Engineer: The target is the DUF5666 domain-containing protein from Chenggangzhangella methanolivorans, possibly just one domain of it.

Target sequence: MRSSLKLAAFSAVIATPALAHHGWSAYDSSKAFVIEGPVVESSYSNPHGSVFLQHGGQRWEAVLAPPSRMSARGLKEEDIAVGKTVKVEGYPSNRTKNEMRVERITAGGKTVELR

Starting antibody Fv: VH: QVQLQQSGPGLVKPSGTLSLTCAVSGASSSKYALYSWVRQSPGRGLEWIGGIYSEGETEYSPSLKSRVTMSVDQPKNQFSLHLTSVTAADTAVYYCARISNLQYYWGQGTLVTVSS VL: DIQLTQSPSSLSVSVGDRVTITCRASQAISKLLAWYQQKPGKAPKLLLYAVDKLQSGVPSRFSGSGSGTDFTLTISSLQPEDFATYYCQHEGSGYFFGGGTKVEIK

Computed backbone of the complex, before any changes:
């Protein structure tokens, strides 16, 4: 319920690889959805973290935040390790099948805001 | 065990540049952090100045954005604040902070006075 | 910009009292809301993050609640070491602080 908060006039998105070079507008905020399940692959690295999950019989990438934002907000690398059960809430990509960007993640008994 | 030590001049002339450095020492479990600066006017509340993430991305207070720059020197474990064109309104106690894994470590505070 | 208004600006209380401090945002905000304690001459100390999550090492007499525009810090039974100034902060865009609430021991 935080759709009223907007990125500052100068987005946190800076010169990053093309795959990671996208703001929230690259994702369809009208189609928010949830994936919950065990992490099958993860990364906690620049330009952003990711977890990979099964959803509807398909492998999905759930795009997280840069490591420093995740760390500052209390999401540790071990919280998203392979085999951990996570719940991700976010929006599907407008361009890439089976990709979402995560607004918040529940892992390790805590919910962390990533936006 | 993590400690933040501030350094920099406590007196700056009007129209000059306020420059502070914060050195981080002690054990840290993560290289990923938010490095932040906050100030507090005498007898008044806290004001966030801005922050720089380990990856180099910055966020600055809208009211100060045109005058502030921040940098992080990972090899030296230091981060810095530069605030240009200072006036008496910039007189304050300046605090640095490092935030990682919900652990907040603060510097000791530096009173910076802007005066002729 | 989001403005945070704290109330009251100060209060005088006795040891053992229940203390309630409010923080009102000028518009609805996320649960990236923190509470800090600051004693004279010291850096701020984080008490609560994410509205109601207690920072490590903070006594359980501190609690938080709220959503939308209205947030509350509660001290269930005030102790002598709790007199200080308390600040709310939204940790989203801009990291805005409230104006503070000074808690004085009567």
């Amino acid at each position: 319920m935080r759709s009223s908060l907007k990125l500052a006039a100068f987005s946190a998105v800076i010169a990053t690889p093309a795959l990671a070079h996208h703001g929230w507008s690259a994702y369809d905020s009208s189609k928010a959805f949830v994936i919950e399940g065990p992490v099958v692959e993860s990364s906690y690295s620049n330009p952003h973290g990711s977890v990979f999950l099964q959803h509807g019989g398909q492998r999905w990438e759930a795009v997280l935040a840069p490591p420093s934002r995740m760390s500052a907000r209390g999401l540790k690398e071990e919280d998203i390790a392979v085999g951990k059960t996570v719940k991700v809430e976010g929006y599907p990509s407008n361009r890439t099948k089976n990709e979402m960007r995560v607004e918040r993640i529940t892992a390790g008994g805590k919910t962390v805001e990533l936006r | 065990q993590v400690q933040l030590q501030q350094s920099g001049p406590g007196l700056v002339k009007p129209s000059g540049t306020l420059s502070l450095t914060c050195a981080v020492s002690g054990a840290s479990s993560s290289k990923y952090a938010l490095y932040s600066w906050v100030r507090q006017s005498p007898g008044r509340g806290l004001e966030w100045i801005g922050g720089i993430y380990s990856e180099g991305e910055t966020e600055y207070s809208p009211s100060l954005k045109s005058r502030v720059t921040m940098s992080v020197d990972q090899p030296k474990n230091q981060f810095s604040l530069h605030l240009t064109s200072v006036t008496a309104a910039d007189t304050a106690v300046y605090y640095c902070a490092r935030i990682s894994n919900l652990q907040y470590y603060w510097g000791q505070g530096t009173l910076v006075t802007v005066s002729s | 910009d989001i403005q945070l208004t704290q109330s009251p600006s100060s209060l005088s209380v006795s040891v053992g009292d229940r203390v309630t401090i409010t923080c009102r945002a000028s518009q609805a905000i996320s649960k990236l809301l923190a509470w800090y304690q600051q004693k004279p001459g010291k850096a701020p100390k984080l008490l609560l993050y994410a509205v109601d999550k207690l920072q490590s090492g903070v006594p359980s007499r501190f609690s938080g609640s709220g959503s939308g525009t209205d947030f509350t810090l509660t001290i269930s039974s005030l102790q002598p070491e709790d007199f200080a100034t308390y600040y709310c902060q939204h940790e989203g865009s801009g990291y805005f602080f409230g104006g503070g609430t000074k808690v004085e021991i009567k």

Analyst: Every structure and binding outcome here is a prediction, with no measured affinity behind it.

Engineer: Numbering sequentially along each chain, what happens with heavy-chain serine 54 to aspartate, heavy-chain serine 100 to arginine and light-chain serine 30 to glycine?

Analyst: That design ranks lower than the starting antibody, which remains the parent. The swaps add opposite charges to CDR-H2 and CDR-H3 and trim CDR-L1. Neither antibody settles convincingly on the target, so contacts can't explain the difference.

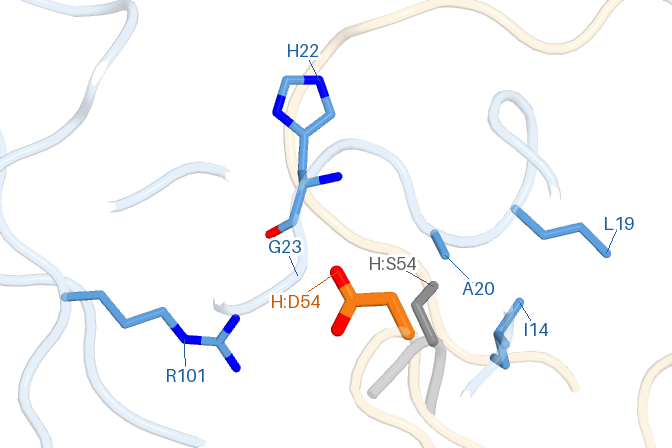
Heavy-chain serine 54 to aspartate near target Gly23 and Arg101, with old side chains gray, new ones orange and target residues blue. Each close-up shows one of several predicted models, with close polar atoms joined by dashes; the discussion ignores those that don't recur across predictions.

Engineer: How about heavy-chain serine 54 to arginine, glutamate 57 to glutamine and leucine 102 to methionine?

Analyst: It is predicted to bind worse. CDR-H2 becomes more positive and CDR-H3 gets a more flexible hydrophobic side chain, but there is still no dependable placement to interpret.

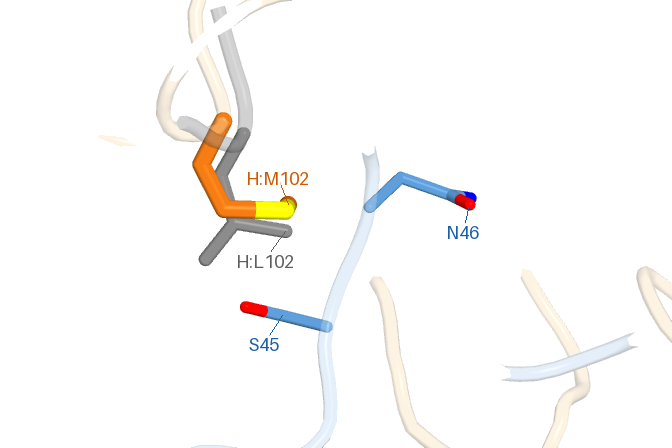
Heavy-chain leucine 102 to methionine, with target Ser45 and Asn46.

Engineer: And heavy-chain tyrosine 53 to asparagine, glutamate 55 to arginine and asparagine 101 to threonine?

Analyst: By the model, this one is less likely to bind. CDR-H2 loses an aromatic ring and has a charge reversed, alongside a small polar change in CDR-H3. With the docking unresolved, I can't tie the drop to any of them.

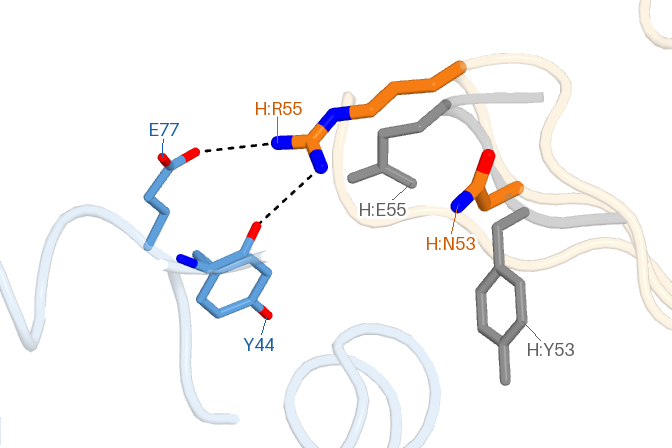
Heavy-chain glutamate 55 to arginine and tyrosine 53 to asparagine, with target Tyr44 and Glu77.

Engineer: What about heavy-chain isoleucine 99 to threonine, with light-chain lysine 31 to tyrosine and leucine 32 to phenylalanine?

Analyst: It ranks lower. Aromatic rings can offer broad packing surfaces, but two of them in CDR-L1, with a more polar CDR-H3, yield no reliable fit.

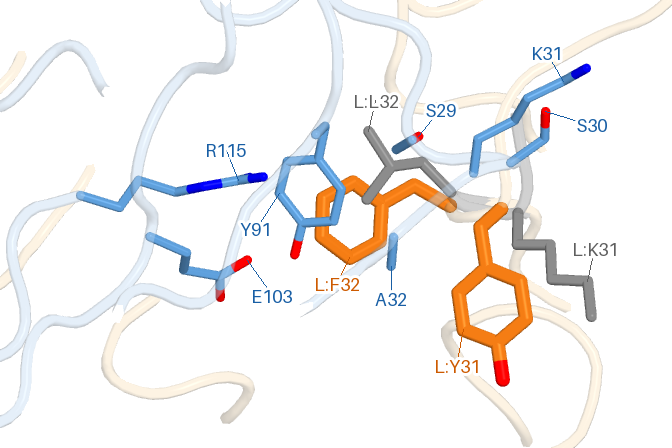
Light-chain leucine 32 to phenylalanine and lysine 31 to tyrosine, with target residues including Tyr91, Glu103 and Arg115.

Engineer: Suppose we make light-chain alanine 28 to proline, isoleucine 29 to threonine and leucine 32 to glycine?

Analyst: The prediction is for worse binding than the starting antibody. These swaps strip hydrophobic bulk from CDR-L1 and may alter its shape, though the placement is too uncertain to show a cause.

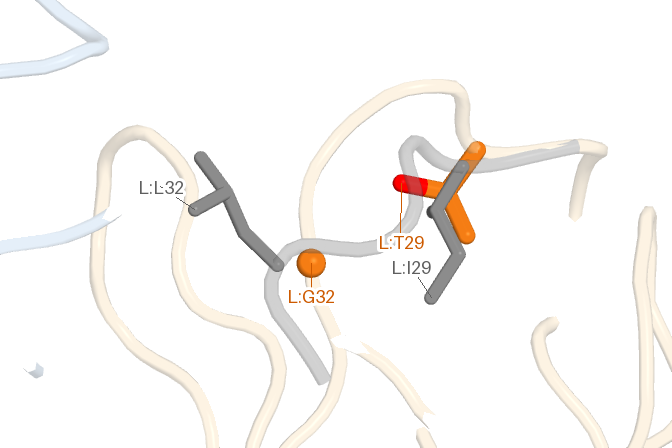
Light-chain leucine 32 to glycine and isoleucine 29 to threonine, with no target residue close enough to draw.

Engineer: What comes of heavy-chain tyrosine 32 to phenylalanine and leucine 102 to glycine?

Analyst: This design is predicted to bind better and becomes the parent, with both swaps carried forward. A credible binding arrangement appears, in which heavy-chain Phe32 of CDR-H1 rests against target His48, Val63 and Arg101. Heavy-chain Gly102, in CDR-H3, makes no consistent contact.

Engineer: Why might removing atoms help?

Analyst: Phenylalanine keeps the ring without a hydroxyl that needs a polar partner, which may suit the hydrophobic target Val63. Glycine could relieve crowding or let CDR-H3 bend differently. Since they arrive together, neither gets sole credit.

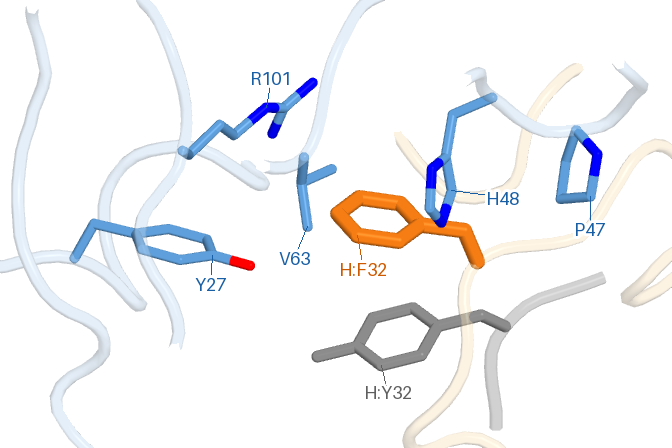
Heavy-chain tyrosine 32 to phenylalanine, with target His48, Val63 and Arg101.

Engineer: From there, what about heavy-chain tyrosine 53 to histidine, with light-chain serine 30 to glycine and valine 51 to alanine?

Analyst: It ranks far lower, and the defined arrangement is lost. In the parent, heavy-chain Tyr53 lies against target Pro66, light-chain Ser30 only grazes target Glu77, and light-chain Val51 in CDR-L2 has no lasting contact. Aromatic rings pack well on proline, so the smaller, more polar histidine is one plausible cause.

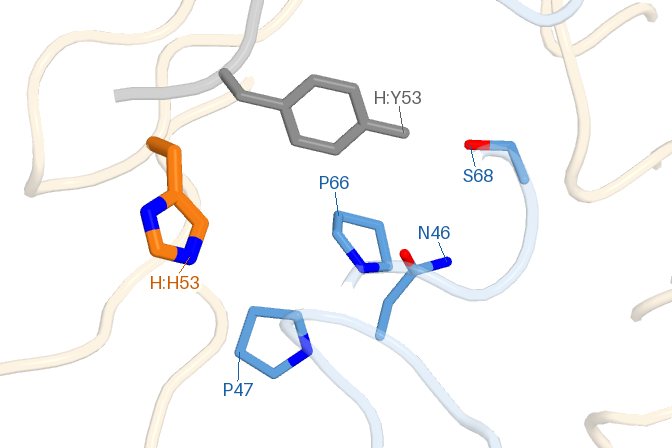
Heavy-chain tyrosine 53 to histidine, with target Asn46, Pro47 and Pro66.

Engineer: How do heavy-chain leucine 34 to proline, heavy-chain tyrosine 53 to phenylalanine and light-chain tyrosine 95 to asparagine fare?

Analyst: They leave it much less likely to bind, by the model, with no trustworthy placement. Two swaps disturb the parent's partners for target Asn46: heavy-chain Leu34 packs against it, and light-chain Tyr95 in CDR-L3 hydrogen-bonds to it. Proline may distort CDR-H1, and asparagine may be too short to reach. The ring beside target Pro66 also loses its hydroxyl.

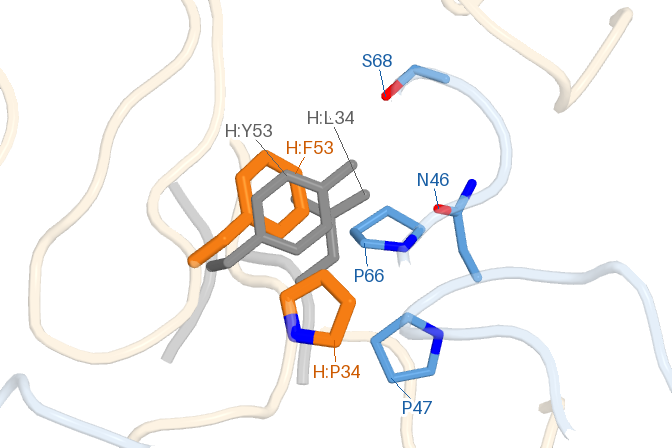
Heavy-chain tyrosine 53 to phenylalanine and leucine 34 to proline, with target Asn46, Pro47 and Pro66.

Engineer: And heavy-chain tyrosine 53 to phenylalanine paired with light-chain glutamate 91 to arginine?

Analyst: That pair is predicted to bind far worse, and the docking again becomes uncertain. The parent's light-chain Glu91 makes a backbone hydrogen bond with target Asn46, which a bulky, oppositely charged side chain could disturb. Phenylalanine could in principle still cover target Pro66, but it is never tested alone, so I can't clear it.

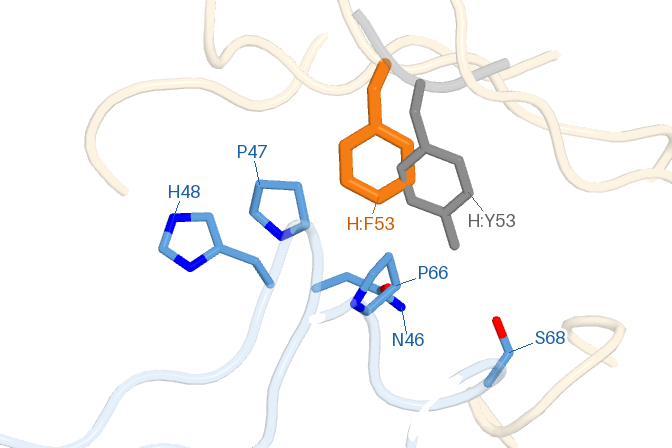
Heavy-chain tyrosine 53 to phenylalanine, with target Asn46, Pro47, His48 and Pro66.

Engineer: What about heavy-chain glutamate 59 to leucine, heavy-chain serine 100 to glutamate and light-chain lysine 31 to arginine?

Analyst: This design ranks far higher, and all three swaps pass into the new parent. Light-chain Lys31 only brushes target Glu77, whereas arginine packs against it and makes a backbone hydrogen bond with it. Heavy-chain Leu59 gives up the glutamate's hydrogen bond to target Ser68, keeping only a faint touch. Heavy-chain Glu100 just reaches target Pro47, where serine has no regular contact.

Engineer: So the gain comes despite a lost hydrogen bond?

Analyst: Yes. The antibody shifts, and the unchanged heavy-chain Tyr53 gains a hydrogen bond to target Asn46. Arginine's length and broad polar tip may suit the acidic Glu77 site, but the benefit could also come from the overall reseating.

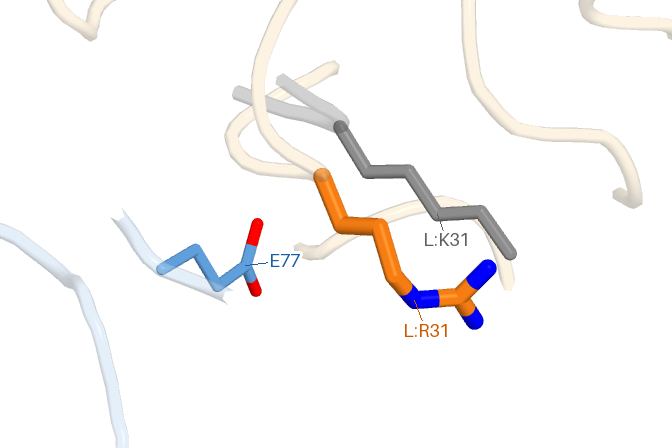
Light-chain lysine 31 to arginine, with target Glu77.

Engineer: What happens with heavy-chain glutamate 55 to phenylalanine and glycine 56 to leucine?

Analyst: Predicted binding is much worse, with no clear position on the target. The parent's heavy-chain Glu55 packs against target Gly23 and forms a salt bridge with target Arg101, which phenylalanine cannot do. Heavy-chain Gly56 has no stable contact, but glycine may allow a turn in CDR-H2 that leucine strains.

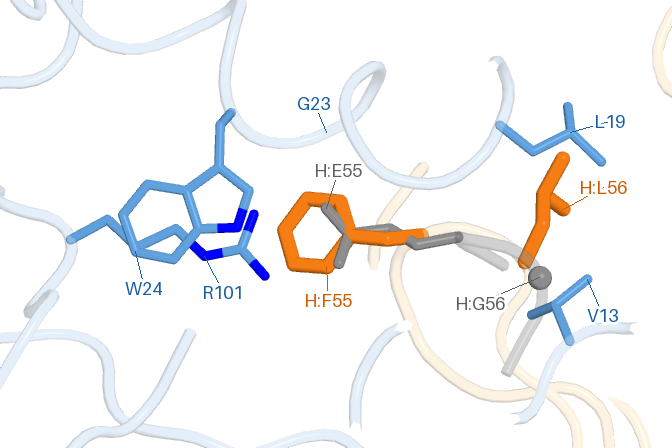
Heavy-chain glutamate 55 to phenylalanine and glycine 56 to leucine, with target Gly23, Trp24 and Arg101.

Engineer: And heavy-chain glutamate 55 to leucine and glycine 56 to tryptophan, plus light-chain arginine 31 to histidine?

Analyst: The model makes it far less likely to bind and can't place it reliably. Leucine offers target Arg101 no negative charge, and tryptophan adds considerable bulk to CDR-H2. Histidine, shorter and mostly neutral, probably can't reproduce the arginine's contacts with target Glu77.

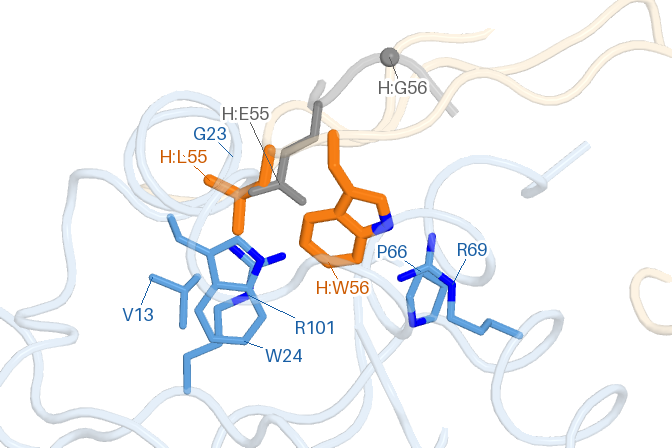
Heavy-chain glutamate 55 to leucine and glycine 56 to tryptophan, with target Gly23, Trp24 and Arg101.

Engineer: How does heavy-chain leucine 59 to isoleucine do with light-chain tyrosine 95 to lysine?

Analyst: It ranks much lower, without a convincing fit. Heavy-chain Leu59 hardly meets target Ser68, and isoleucine is chemically similar. I suspect the loss of light-chain Tyr95 more, because its rigid ring holds a hydrogen bond to target Asn46 that flexible, charged lysine may not sustain. That remains an inference.

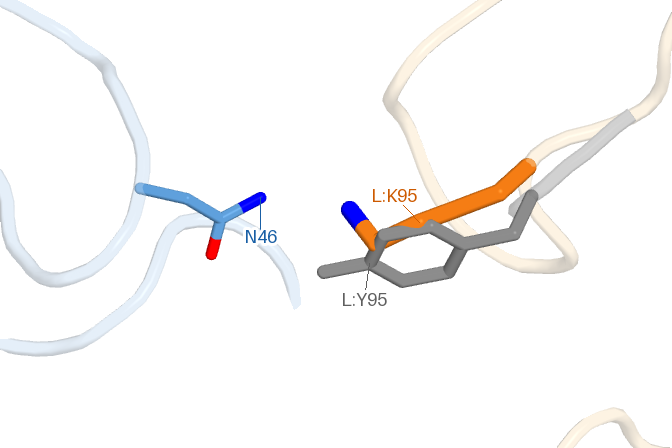
Light-chain tyrosine 95 to lysine, with target Asn46.

Engineer: What of heavy-chain isoleucine 99 to tryptophan and glycine 102 to serine, with light-chain leucine 32 to valine?

Analyst: It is predicted to bind far worse, and no dependable arrangement survives. In the parent, heavy-chain Ile99 presses against target Asn46 and heavy-chain Gly102 skims it, so larger residues may crowd that spot. Light-chain Leu32 covers target Tyr44, Ser45 and Pro67, a patch the shorter valine may not span.

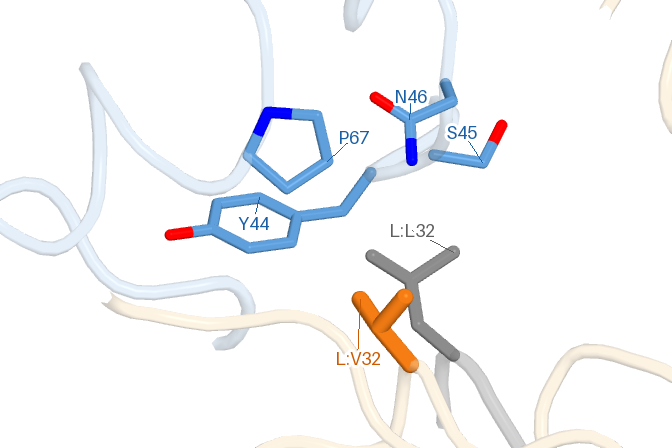
Light-chain leucine 32 to valine, with target Tyr44, Ser45, Asn46 and Pro67.

Engineer: And heavy-chain isoleucine 99 to methionine with light-chain serine 30 to tyrosine?

Analyst: This one ranks lower, so the parent stays. Methionine keeps the packing against target Asn46, and tyrosine turns a glancing touch on target Glu77 into packing against Glu77 and Glu78. As the antibody shifts, light-chain Glu91 also gains a hydrogen bond to the backbone of target Asn46.

Engineer: Then where is the cost?

Analyst: Possibly next door. Light-chain Arg31 stops packing against target Glu77, and light-chain Leu32 comes off target Pro67. The new contacts seem not to make up for the ones displaced.

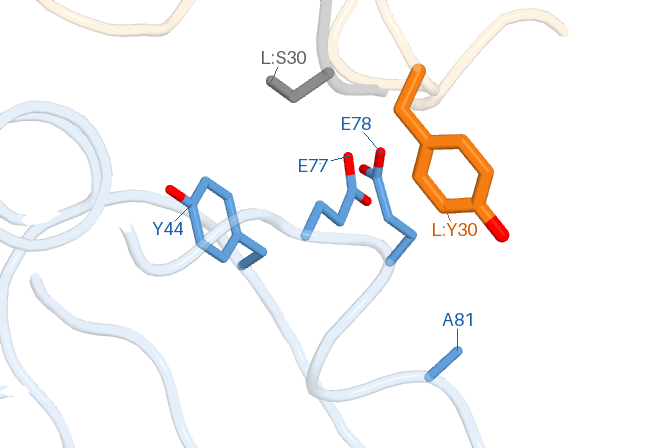
Light-chain serine 30 to tyrosine, with target Tyr44, Glu77 and Glu78.

Engineer: What about heavy-chain phenylalanine 32 to tyrosine and glutamate 55 to aspartate?

Analyst: It is far less likely to bind, by the model, mild as both swaps look. The restored tyrosine keeps target Pro47, His48 and Arg101 but trades Val63 for Pro66. Aspartate, one carbon shorter than glutamate, leaves target Gly23 and Arg101 and forms a salt bridge with target Arg69. The antibody moves, and light-chain Arg31 loses both its packing and its hydrogen bond at target Glu77. Reach may matter as well as charge, though the added hydroxyl could equally be responsible.

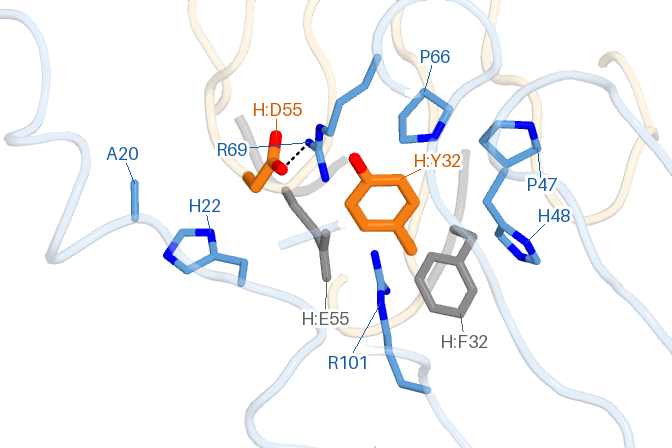
Heavy-chain phenylalanine 32 to tyrosine and glutamate 55 to aspartate, with target His48, Pro66, Arg69 and Arg101.

Engineer: And heavy-chain glutamate 55 to leucine with leucine 59 to glycine?

Analyst: It ranks far lower and has no well-defined placement. Leucine again removes the charge that pairs with target Arg101, while glycine removes a marginal contact with target Ser68 and may loosen CDR-H2. Every design replacing heavy-chain Glu55 falls in rank, though always with other swaps alongside.

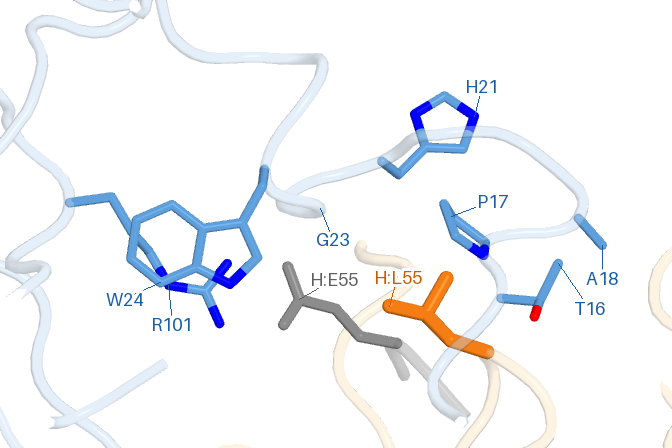
Heavy-chain glutamate 55 to leucine, with target Gly23, Trp24 and Arg101.

Engineer: Which design comes out best overall?

Analyst: The current parent, carrying heavy-chain tyrosine 32 to phenylalanine, glutamate 59 to leucine, serine 100 to glutamate and leucine 102 to glycine, plus light-chain lysine 31 to arginine. It is predicted to bind far better than the start, with moderate confidence in the modelled interface.

Its sequence is: VH: QVQLQQSGPGLVKPSGTLSLTCAVSGASSSKFALYSWVRQSPGRGLEWIGGIYSEGETLYSPSLKSRVTMSVDQPKNQFSLHLTSVTAADTAVYYCARIENGQYYWGQGTLVTVSS VL: DIQLTQSPSSLSVSVGDRVTITCRASQAISRLLAWYQQKPGKAPKLLLYAVDKLQSGVPSRFSGSGSGTDFTLTISSLQPEDFATYYCQHEGSGYFFGGGTKVEIK

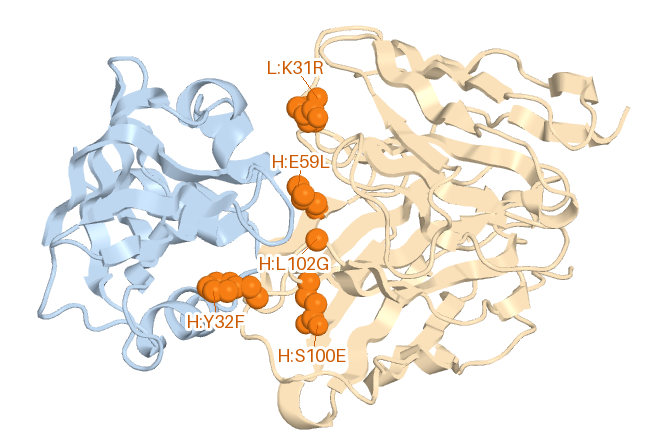
The whole final complex, with the target pale blue, the antibody pale orange and side chains that differ from the start as orange spheres.

Engineer: So what does this target want from a binder?

Analyst: The predictions favor surrounding the target's Asn46 loop with both packing and hydrogen bonds. Medium-sized hydrophobic side chains, heavy-chain Leu34 and Ile99, pack against Asn46, while heavy-chain Tyr53 and light-chain Glu91 and Tyr95 hydrogen-bond to it. That Tyr53 ring also covers target Pro47 and Pro66. Nearby, they favor a nonpolar ring, heavy-chain Phe32, against target Pro47, His48, Val63 and Arg101, and light-chain Leu32 across target Tyr44, Ser45 and Pro67.

Around this center, they favor long side chains of complementary charge. Heavy-chain Glu55 pairs with target Arg101, and heavy-chain Glu57 with target Arg69. Heavy-chain Lys31 pairs with target Glu99 while packing against and hydrogen-bonding to target Tyr27, and light-chain Arg31 meets target Glu77.

Engineer: And what should a design avoid?

Analyst: The predictions disfavor shortening or neutralizing heavy-chain Glu55, replacing the tyrosines that engage target Asn46, enlarging heavy-chain Gly56 or Gly102, and adding bulk that displaces neighboring contacts. Because every swap comes in combination, these are patterns across designs, with no single position's effect isolated.